Designing a minibinder against clostridial SpoIIID

The chosen site on SpoIIID, the sporulation stage III transcriptional regulator from Clostridia, posed a problem of mixed chemistry. Its largely helical surface set leucine, isoleucine and aromatic side chains among acidic and basic ones, so a binder had to cover a greasy patch while accommodating charges of both signs around it. Every structure and outcome described here was computed, and nothing said about binding comes from measurement.

Target sequence: MVLSDDDLILLAEYMIINRATVRQAAAKFGVSKSGVHSAVTLRLKQIDTGRAHEVSGVLQENREARARRGGLAVWQKKRSINDREVLMV

Starting binder sequence: MSEEEIIRAILKALLSVMNQDEDFDPKEARELIELYKELKGNEELAREVYEELRENPPNAESFRELIREYRRRR

Predicted starting complex, target first:
């Protein structure tokens, strides 16, 4: 599948709404993972800077979650696991 | 609502259904892309689709029927 500008905008919106990974978006749209990644990190900035910024945030969130899972972050985060909620009071 | 806001609301509803349905395949994503192209520049159609989705919140089956019905411009 070749991504037109409209294809890319819709794919980006899918990622934003669903907090989807590159792999998930690639599967849903029938595009290679590298194709999705290059399009949303490079080409999207040229056609829709607002969505490009939003997708950038989603990619960072997913990267951080993956690093935490792979690095046994669950055990290191058990200290005050409610810190995010308790910090509210 | 502006045309852009209407279209984004339509996409939000339909893309959420697409995400929830594991049987959803890339051909159906292509169908949604074609609908998106039809909505751009046709505010009357966009409003019609938006009102339909408000009255009949979509699920996997109705998603497919809705896209097929509206993709070919009314």

In the starting model, the 74-residue binder presented its first two helices to the target. On the first, Leu11, Leu15 and Met18 together covered the target's Leu10, Tyr14, Ile17 and Phe29, while Arg8 formed salt bridges with the target's Glu13 and Glu54. The second helix ran from the target's Phe29, across Leu10, to Asp6 and Asp7. All replacements below were made in the binder.

Variant 1. Asn19 to Gly, Glu22 to Gly, Ala29 to Ile and Ile33 to Val, computed together against the starting design, were about flat for binding. Gly19 gave up a hydrogen bond to the target's Tyr14, and Gly22 remained peripheral. Ile29 reached the target's Lys28 as well as Phe29, while the shorter Val33 left Phe29 and met Asp6. Gains and losses may have cancelled, and the starting design was retained.

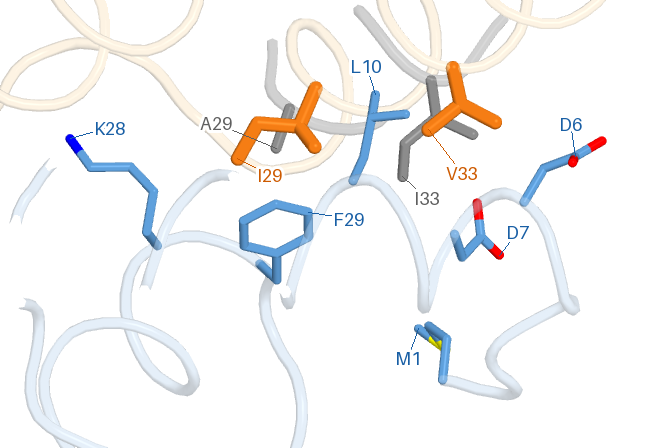
Ile33 to Val and Ala29 to Ile near the target's Asp6, Leu10, Lys28 and Phe29, with old side chains gray, new ones orange and target residues blue. Dashes in these pictures mark polar contacts in a single prediction; some don't hold up in repeat predictions, and the text doesn't count them.

Variant 2. What Pro26 to Gln, Ala29 to Pro, Leu32 to Phe and Ile33 to Phe did to predicted binding was weaken it greatly. No reliable placement on the target emerged. The original residues, all on the second helix, had lain against the target's Leu10 and Phe29. A proline within the helix could have distorted it, and the new rings could have crowded the interface, but these causes could not be separated.

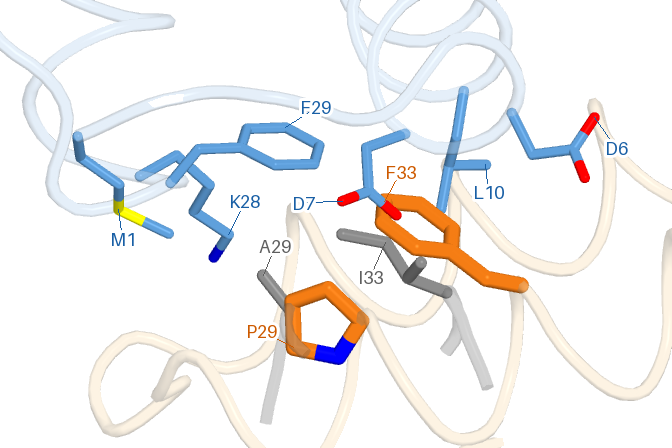
Ile33 to Phe and Ala29 to Pro, shown with the target's Asp7, Leu10, Lys28 and Phe29.

Variant 3. Lys12 to Arg on the binder left predicted binding about level with the best design so far. Either side chain rested against the target's Ile17, probably through the hydrocarbon stem that both possess. Lys12 stayed.

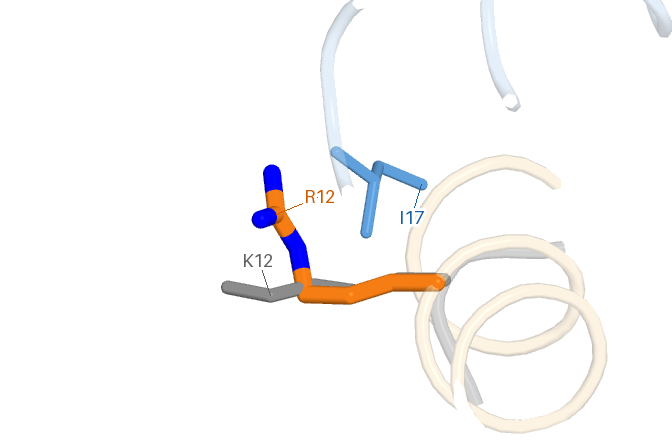
Lys12 to Arg beside the target's Ile17.

Variant 4. Leu11 to Val, Lys12 to Leu, Ser16 to Gly and Phe24 to Leu were computed to be strongly negative for binding. The complex became too uncertain to assign contacts. Leu11 and Lys12 had touched the target's Leu10 and Ile17, whereas Ser16 and Phe24 had only grazed the site. Valine's shorter reach and glycine's tendency to loosen a helix were both plausible causes.

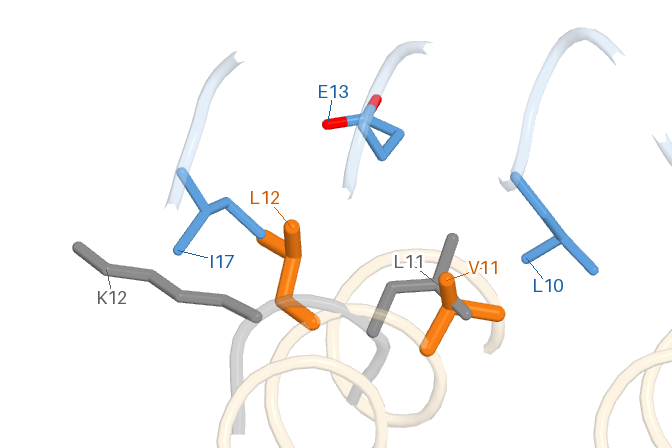
Leu11 to Val and Lys12 to Leu, with the target's Leu10, Glu13 and Ile17.

Variant 5. The predicted effect of Leu11 to Glu was to weaken binding sharply. Leu11 had made a hydrophobic contact with the target's Leu10, and without it the binder found no dependable position. A carboxylate there would probably have lost water against a nonpolar surface while also approaching the target's acidic Glu13.

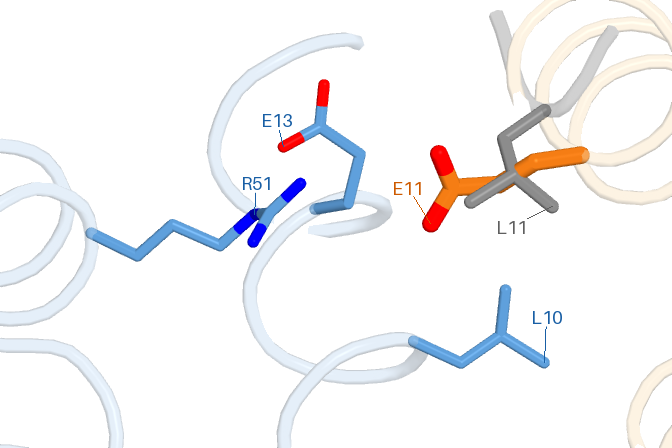
Leu11 to Glu near the target's Leu10, Glu13 and Arg51.

Variant 6. Asp21 to Glu on the binder raised predicted binding, and this variant became the best design so far. The loop residue kept its backbone hydrogen bond to the target's Lys28. Elsewhere, Leu11 gained contact with the target's Glu13, and Arg30 lost contact with the target's Met1. The longer side chain may have let the binder settle differently, but its own contacts did not explain the gain.

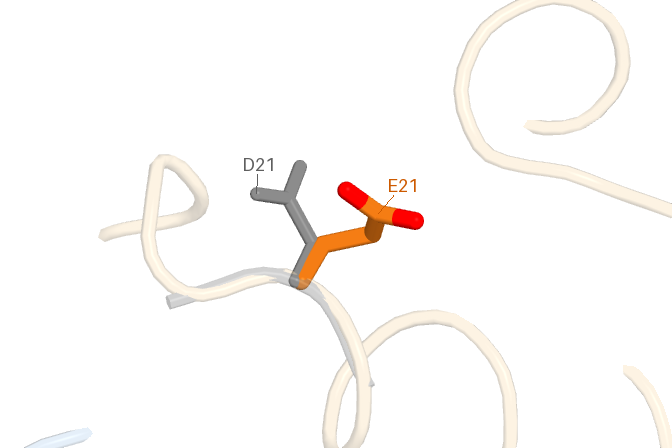
Asp21 to Glu, with no target residue near enough to be drawn.

Variant 7. Leu15 to Phe, Ile33 to Val, Tyr36 to Arg and Leu53 to Gln, computed against the best design so far, were positive for binding, and all were carried forward. Phe15 laid a broader ring over the target's Leu10, Glu13, Tyr14 and Ile17, though the backbone hydrogen bond to Asn18 disappeared. Val33 kept the target's Leu10 but left Phe29. Arg36 lay against the target's Ile9, near the similarly charged Arg51, and Gln53 sat away from the interface. The binder's Glu4 also gained a salt bridge with Arg51. No single replacement could be credited.

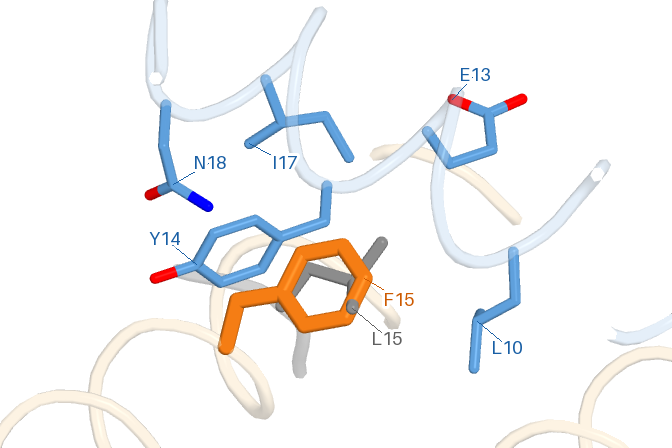
Leu15 to Phe among the target's Leu10, Glu13, Tyr14, Ile17 and Asn18.

Variant 8. What Leu32 to Gln did to modelled binding was weaken it severely, leaving no trustworthy arrangement of the two chains. Leu32 had touched only the target's Leu10. So large a loss from so modest a contact suggested that the leucine also helped hold the binder's helices together, a job poorly suited to a polar amide.

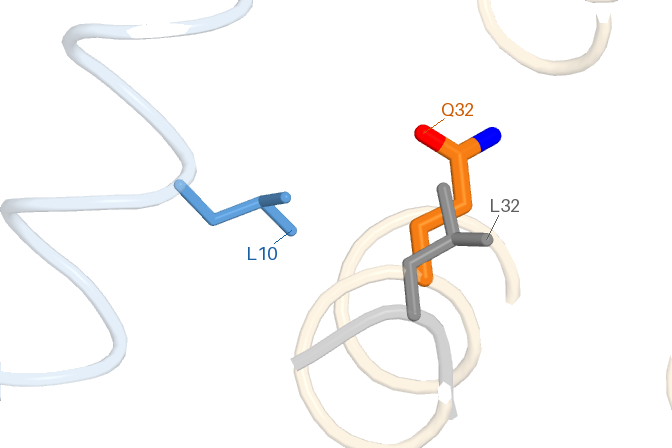
Leu32 to Gln beside the target's Leu10, with the variant laid onto the earlier design's pose.

Variant 9. Glu21 to Gln on the binder moved predicted binding up, and it joined the best design so far. By then Glu21 only brushed the target's Lys28, and Gln21 made no consistent contact at all. The contact between Leu32 and the target's Leu10 also faded. The replacement removed a charge without changing length, but nothing at the interface accounted for the improvement.

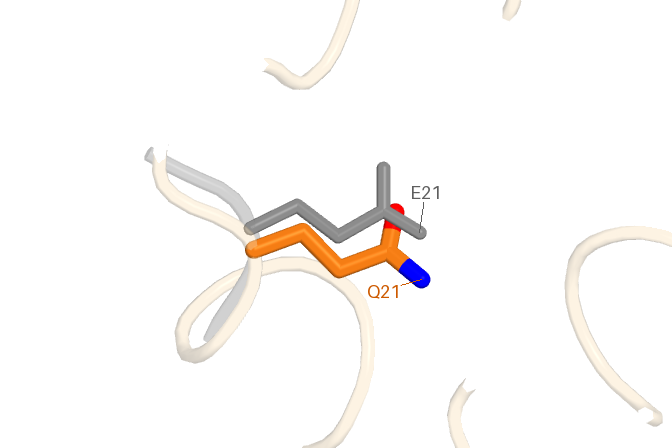
Glu21 to Gln, with no target residue within drawing distance.

Variant 10. Met18 to Glu was computed to be heavily negative for binding. Met18 had rested against the target's Tyr14 and Lys28. Glu18 formed a salt bridge with Lys28 but left Tyr14, as did the neighboring Asn19, and Phe15 lost contact with the target's Glu13. An ion pair apparently could not repay the cost of placing a charge beside this aromatic surface.

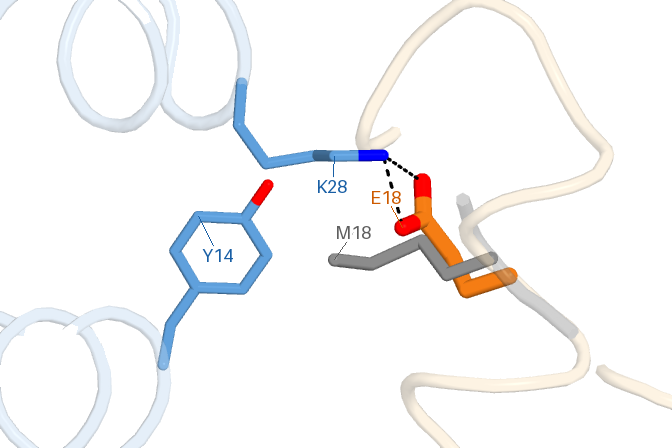
Met18 to Glu near the target's Tyr14 and Lys28.

Variant 11. What Asp23 to Pro did to predicted binding was leave it much as it was, so Asp23 stayed. The aspartate had no lasting target contact, while the proline skimmed the target's Ala27, Lys28 and Gly30. Asn19 and Gln21 gained hydrogen bonds to Lys28, but Met18 lost its contacts and Asn19 its bond to the target's Tyr14. The loop region seemed to trade one workable arrangement for another.

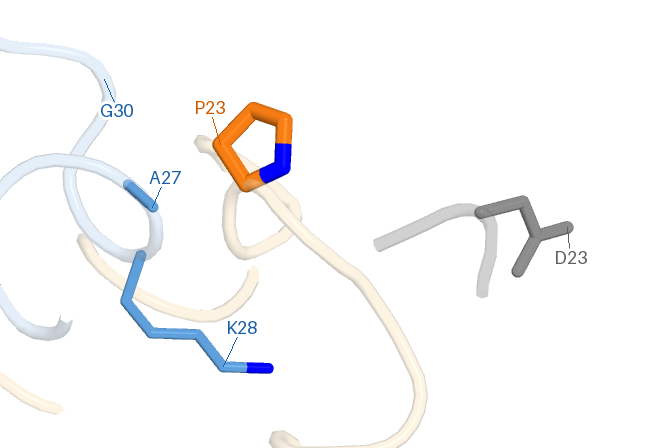
Asp23 to Pro with the target's Ala27, Lys28 and Gly30, the old binder laid onto the new pose.

Variant 12. Glu4 to Asn, Arg8 to Lys, Phe15 to Leu and Leu32 to Met on the binder sent predicted binding far below the best design so far. Asn4 and Lys8 lost the salt bridges to the target's Arg51, Glu13 and Glu54, even though lysine kept the positive charge. Leu15 regained the backbone bond to the target's Asn18 but left Ile17, and Met32 remained marginal. The missing salt bridges were a plausible cause, though none was tested alone here.

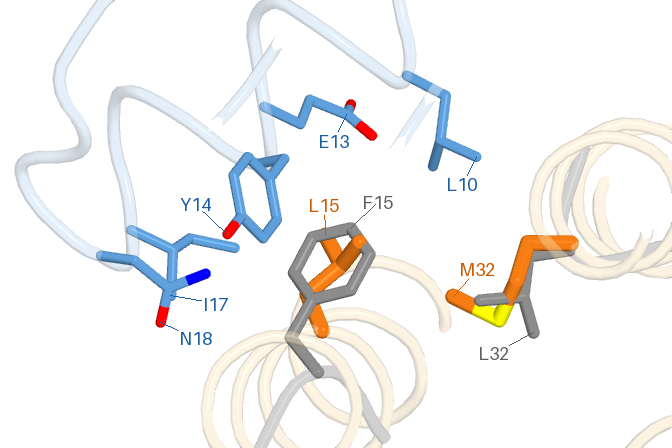
Phe15 to Leu and Leu32 to Met, with the target's Leu10, Glu13, Tyr14, Ile17 and Asn18.

Variant 13. Arg36 to His, computed against the best design so far, was negative for binding. Histidine exchanged contact with the target's Ile9 for Leu10 and removed the like charge near Arg51. Relieving that apparent repulsion brought no net benefit, perhaps because a long side chain with a strongly polar tip better suited this edge of the site.

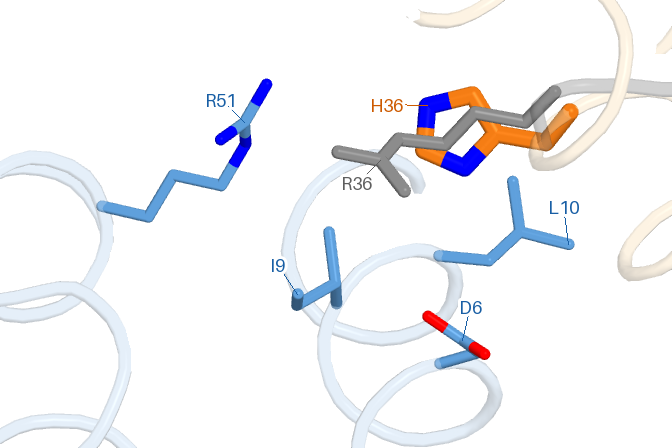
Arg36 to His near the target's Asp6, Ile9, Leu10 and Arg51.

Variant 14. The expected effect of Arg36 to Met was to weaken binding greatly. Methionine kept the target's Ile9 and added Leu10, and the binder's Leu32 regained Leu10 too, so the contacts did not explain the loss. With the histidine result, this suggested that arginine's charge mattered, possibly through longer-range attraction to nearby target acids such as Asp6.

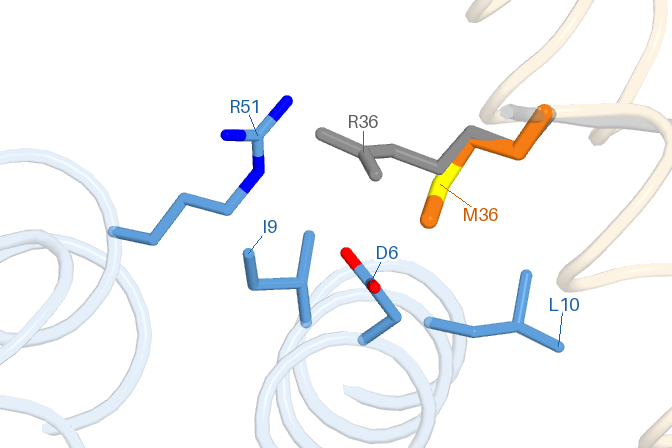
Arg36 to Met, shown with the target's Asp6, Ile9, Leu10 and Arg51.

Variant 15. Arg8 to Met, Asn19 to Lys, Ala29 to Ile and Leu32 to Arg on the binder brought predicted binding steeply down. No credible complex was obtained. The set removed the group that had paired with the target's Glu13 and Glu54, replaced a hydrogen-bond partner of its Tyr14 and Asn18, and put a charge where glutamine had already fared poorly, at position 32. Several of these could have contributed.

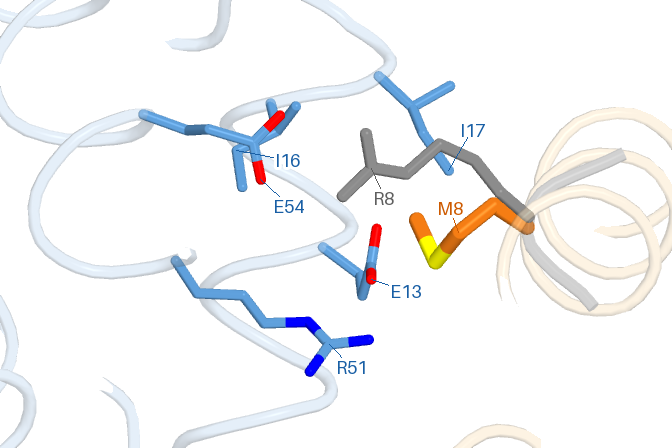
Arg8 to Met with the target's Glu13, Ile17, Arg51 and Glu54, the variant laid onto the earlier design's pose.

Variant 16. Arg8 to Ser alone was computed to be strongly negative for binding, and the binder's position became uncertain. Arg8 had bridged the target's Glu13 and Glu54 while touching Ile17, which serine was too short and uncharged to reproduce. Since lysine had also lost those contacts in variant 12, arginine's reach and broad guanidinium group probably mattered along with its charge.

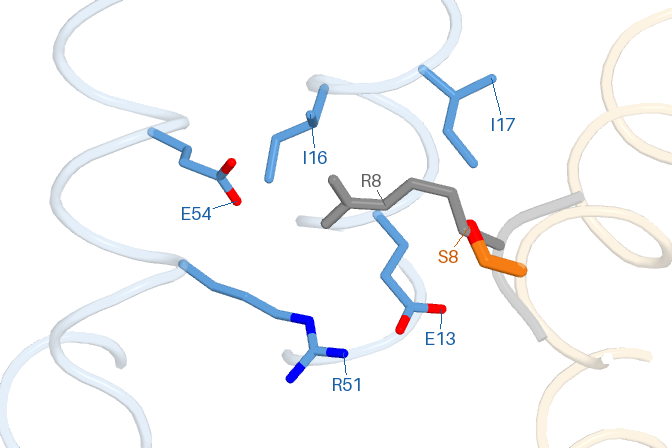
Arg8 to Ser near the target's Glu13, Ile16, Ile17, Arg51 and Glu54.

Variant 17. What Phe15 to Met did to predicted binding was weaken it drastically, with no well-defined complex remaining. Phe15 had spanned the target's Leu10, Glu13, Tyr14 and Ile17. Methionine was also hydrophobic, so shape was the likelier issue: a slender, flexible chain may have filled this patch less well than a ring or the original branched leucine.

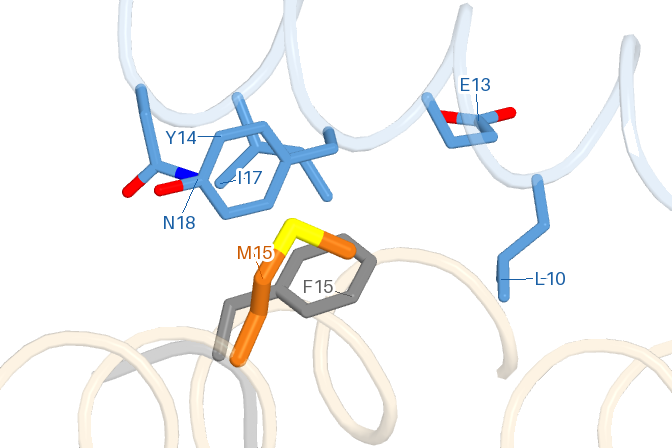
Phe15 to Met with the target's Leu10, Glu13, Tyr14 and Ile17, the variant laid onto the earlier design's pose.

Variant 18. Asn19 to Gly, Ala29 to Ile, Val33 to Ile and Arg36 to Met on the binder left predicted binding far below the best design so far. Gly19 lost the hydrogen bonds to the target's Tyr14 and Asn18. Ile29 shifted from the target's Phe29 to Lys28, Ile33 picked up Phe29, and Met36 moved from Ile9 to Leu10. Glu4 also lost its salt bridge with the target's Arg51. Met36 had been very costly alone and might have sufficed to cause the decline.

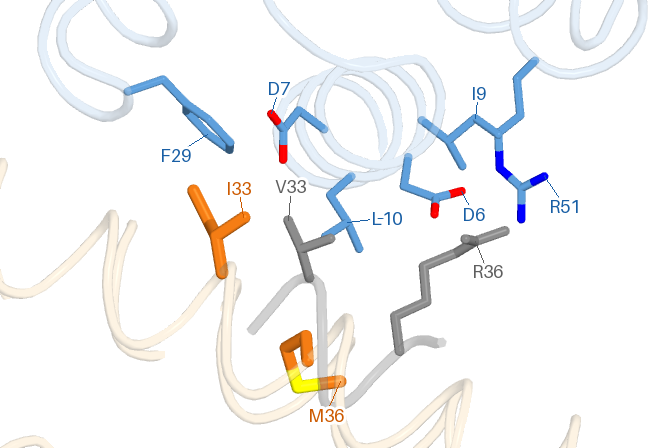
Val33 to Ile and Arg36 to Met among the target's Asp6, Asp7, Ile9, Leu10, Phe29 and Arg51.

The best design overall was variant 9, which carried Leu15 to Phe, Asp21 to Gln, Ile33 to Val, Tyr36 to Arg and Leu53 to Gln. It was predicted to bind far better than the start, with a confidently modelled interface.

Final binder sequence: MSEEEIIRAILKALFSVMNQQEDFDPKEARELVELRKELKGNEELAREVYEEQRENPPNAESFRELIREYRRRR

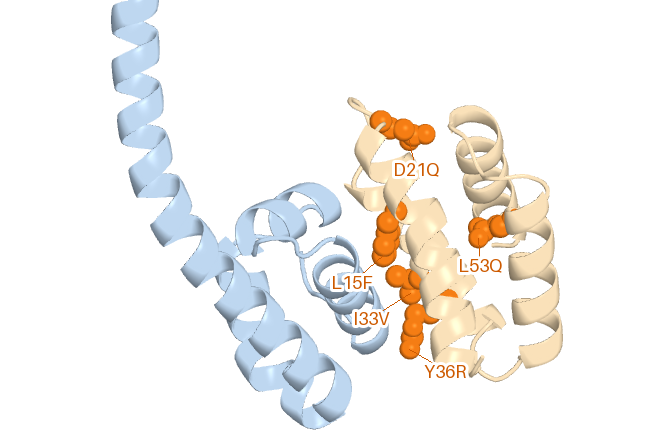
The whole final complex, with the target pale blue, the binder pale orange and side chains that differ from the start as orange spheres.

For this target, the predictions favored a well-shaped hydrophobic center with long charged side chains at its edges. On the binder, that meant Phe15 over the target's Leu10, Tyr14 and Ile17, Leu11 against Leu10, and Met18 beside Tyr14. Leu32 was worth keeping despite its slight contact. Arg8, paired with the target's Glu13 and Glu54, and Arg36, along Ile9, were both preferred to every replacement tried, even though each sat near the target's Arg51. The salt bridges from Glu4 to the target's Arg51 and from Lys37 to its Asp6 completed the rim, but were not tested individually.

The predictions allowed lysine or arginine at binder position 12 and aspartate or proline at 23, and favored glutamine at 21 for reasons that remained unclear. They argued against acids at 11 or 18, polar residues at 32, methionine at 15 or 36, and a short neutral side chain at 8. An added salt bridge or hydrophobic contact was not enough, on its own, to improve predicted binding.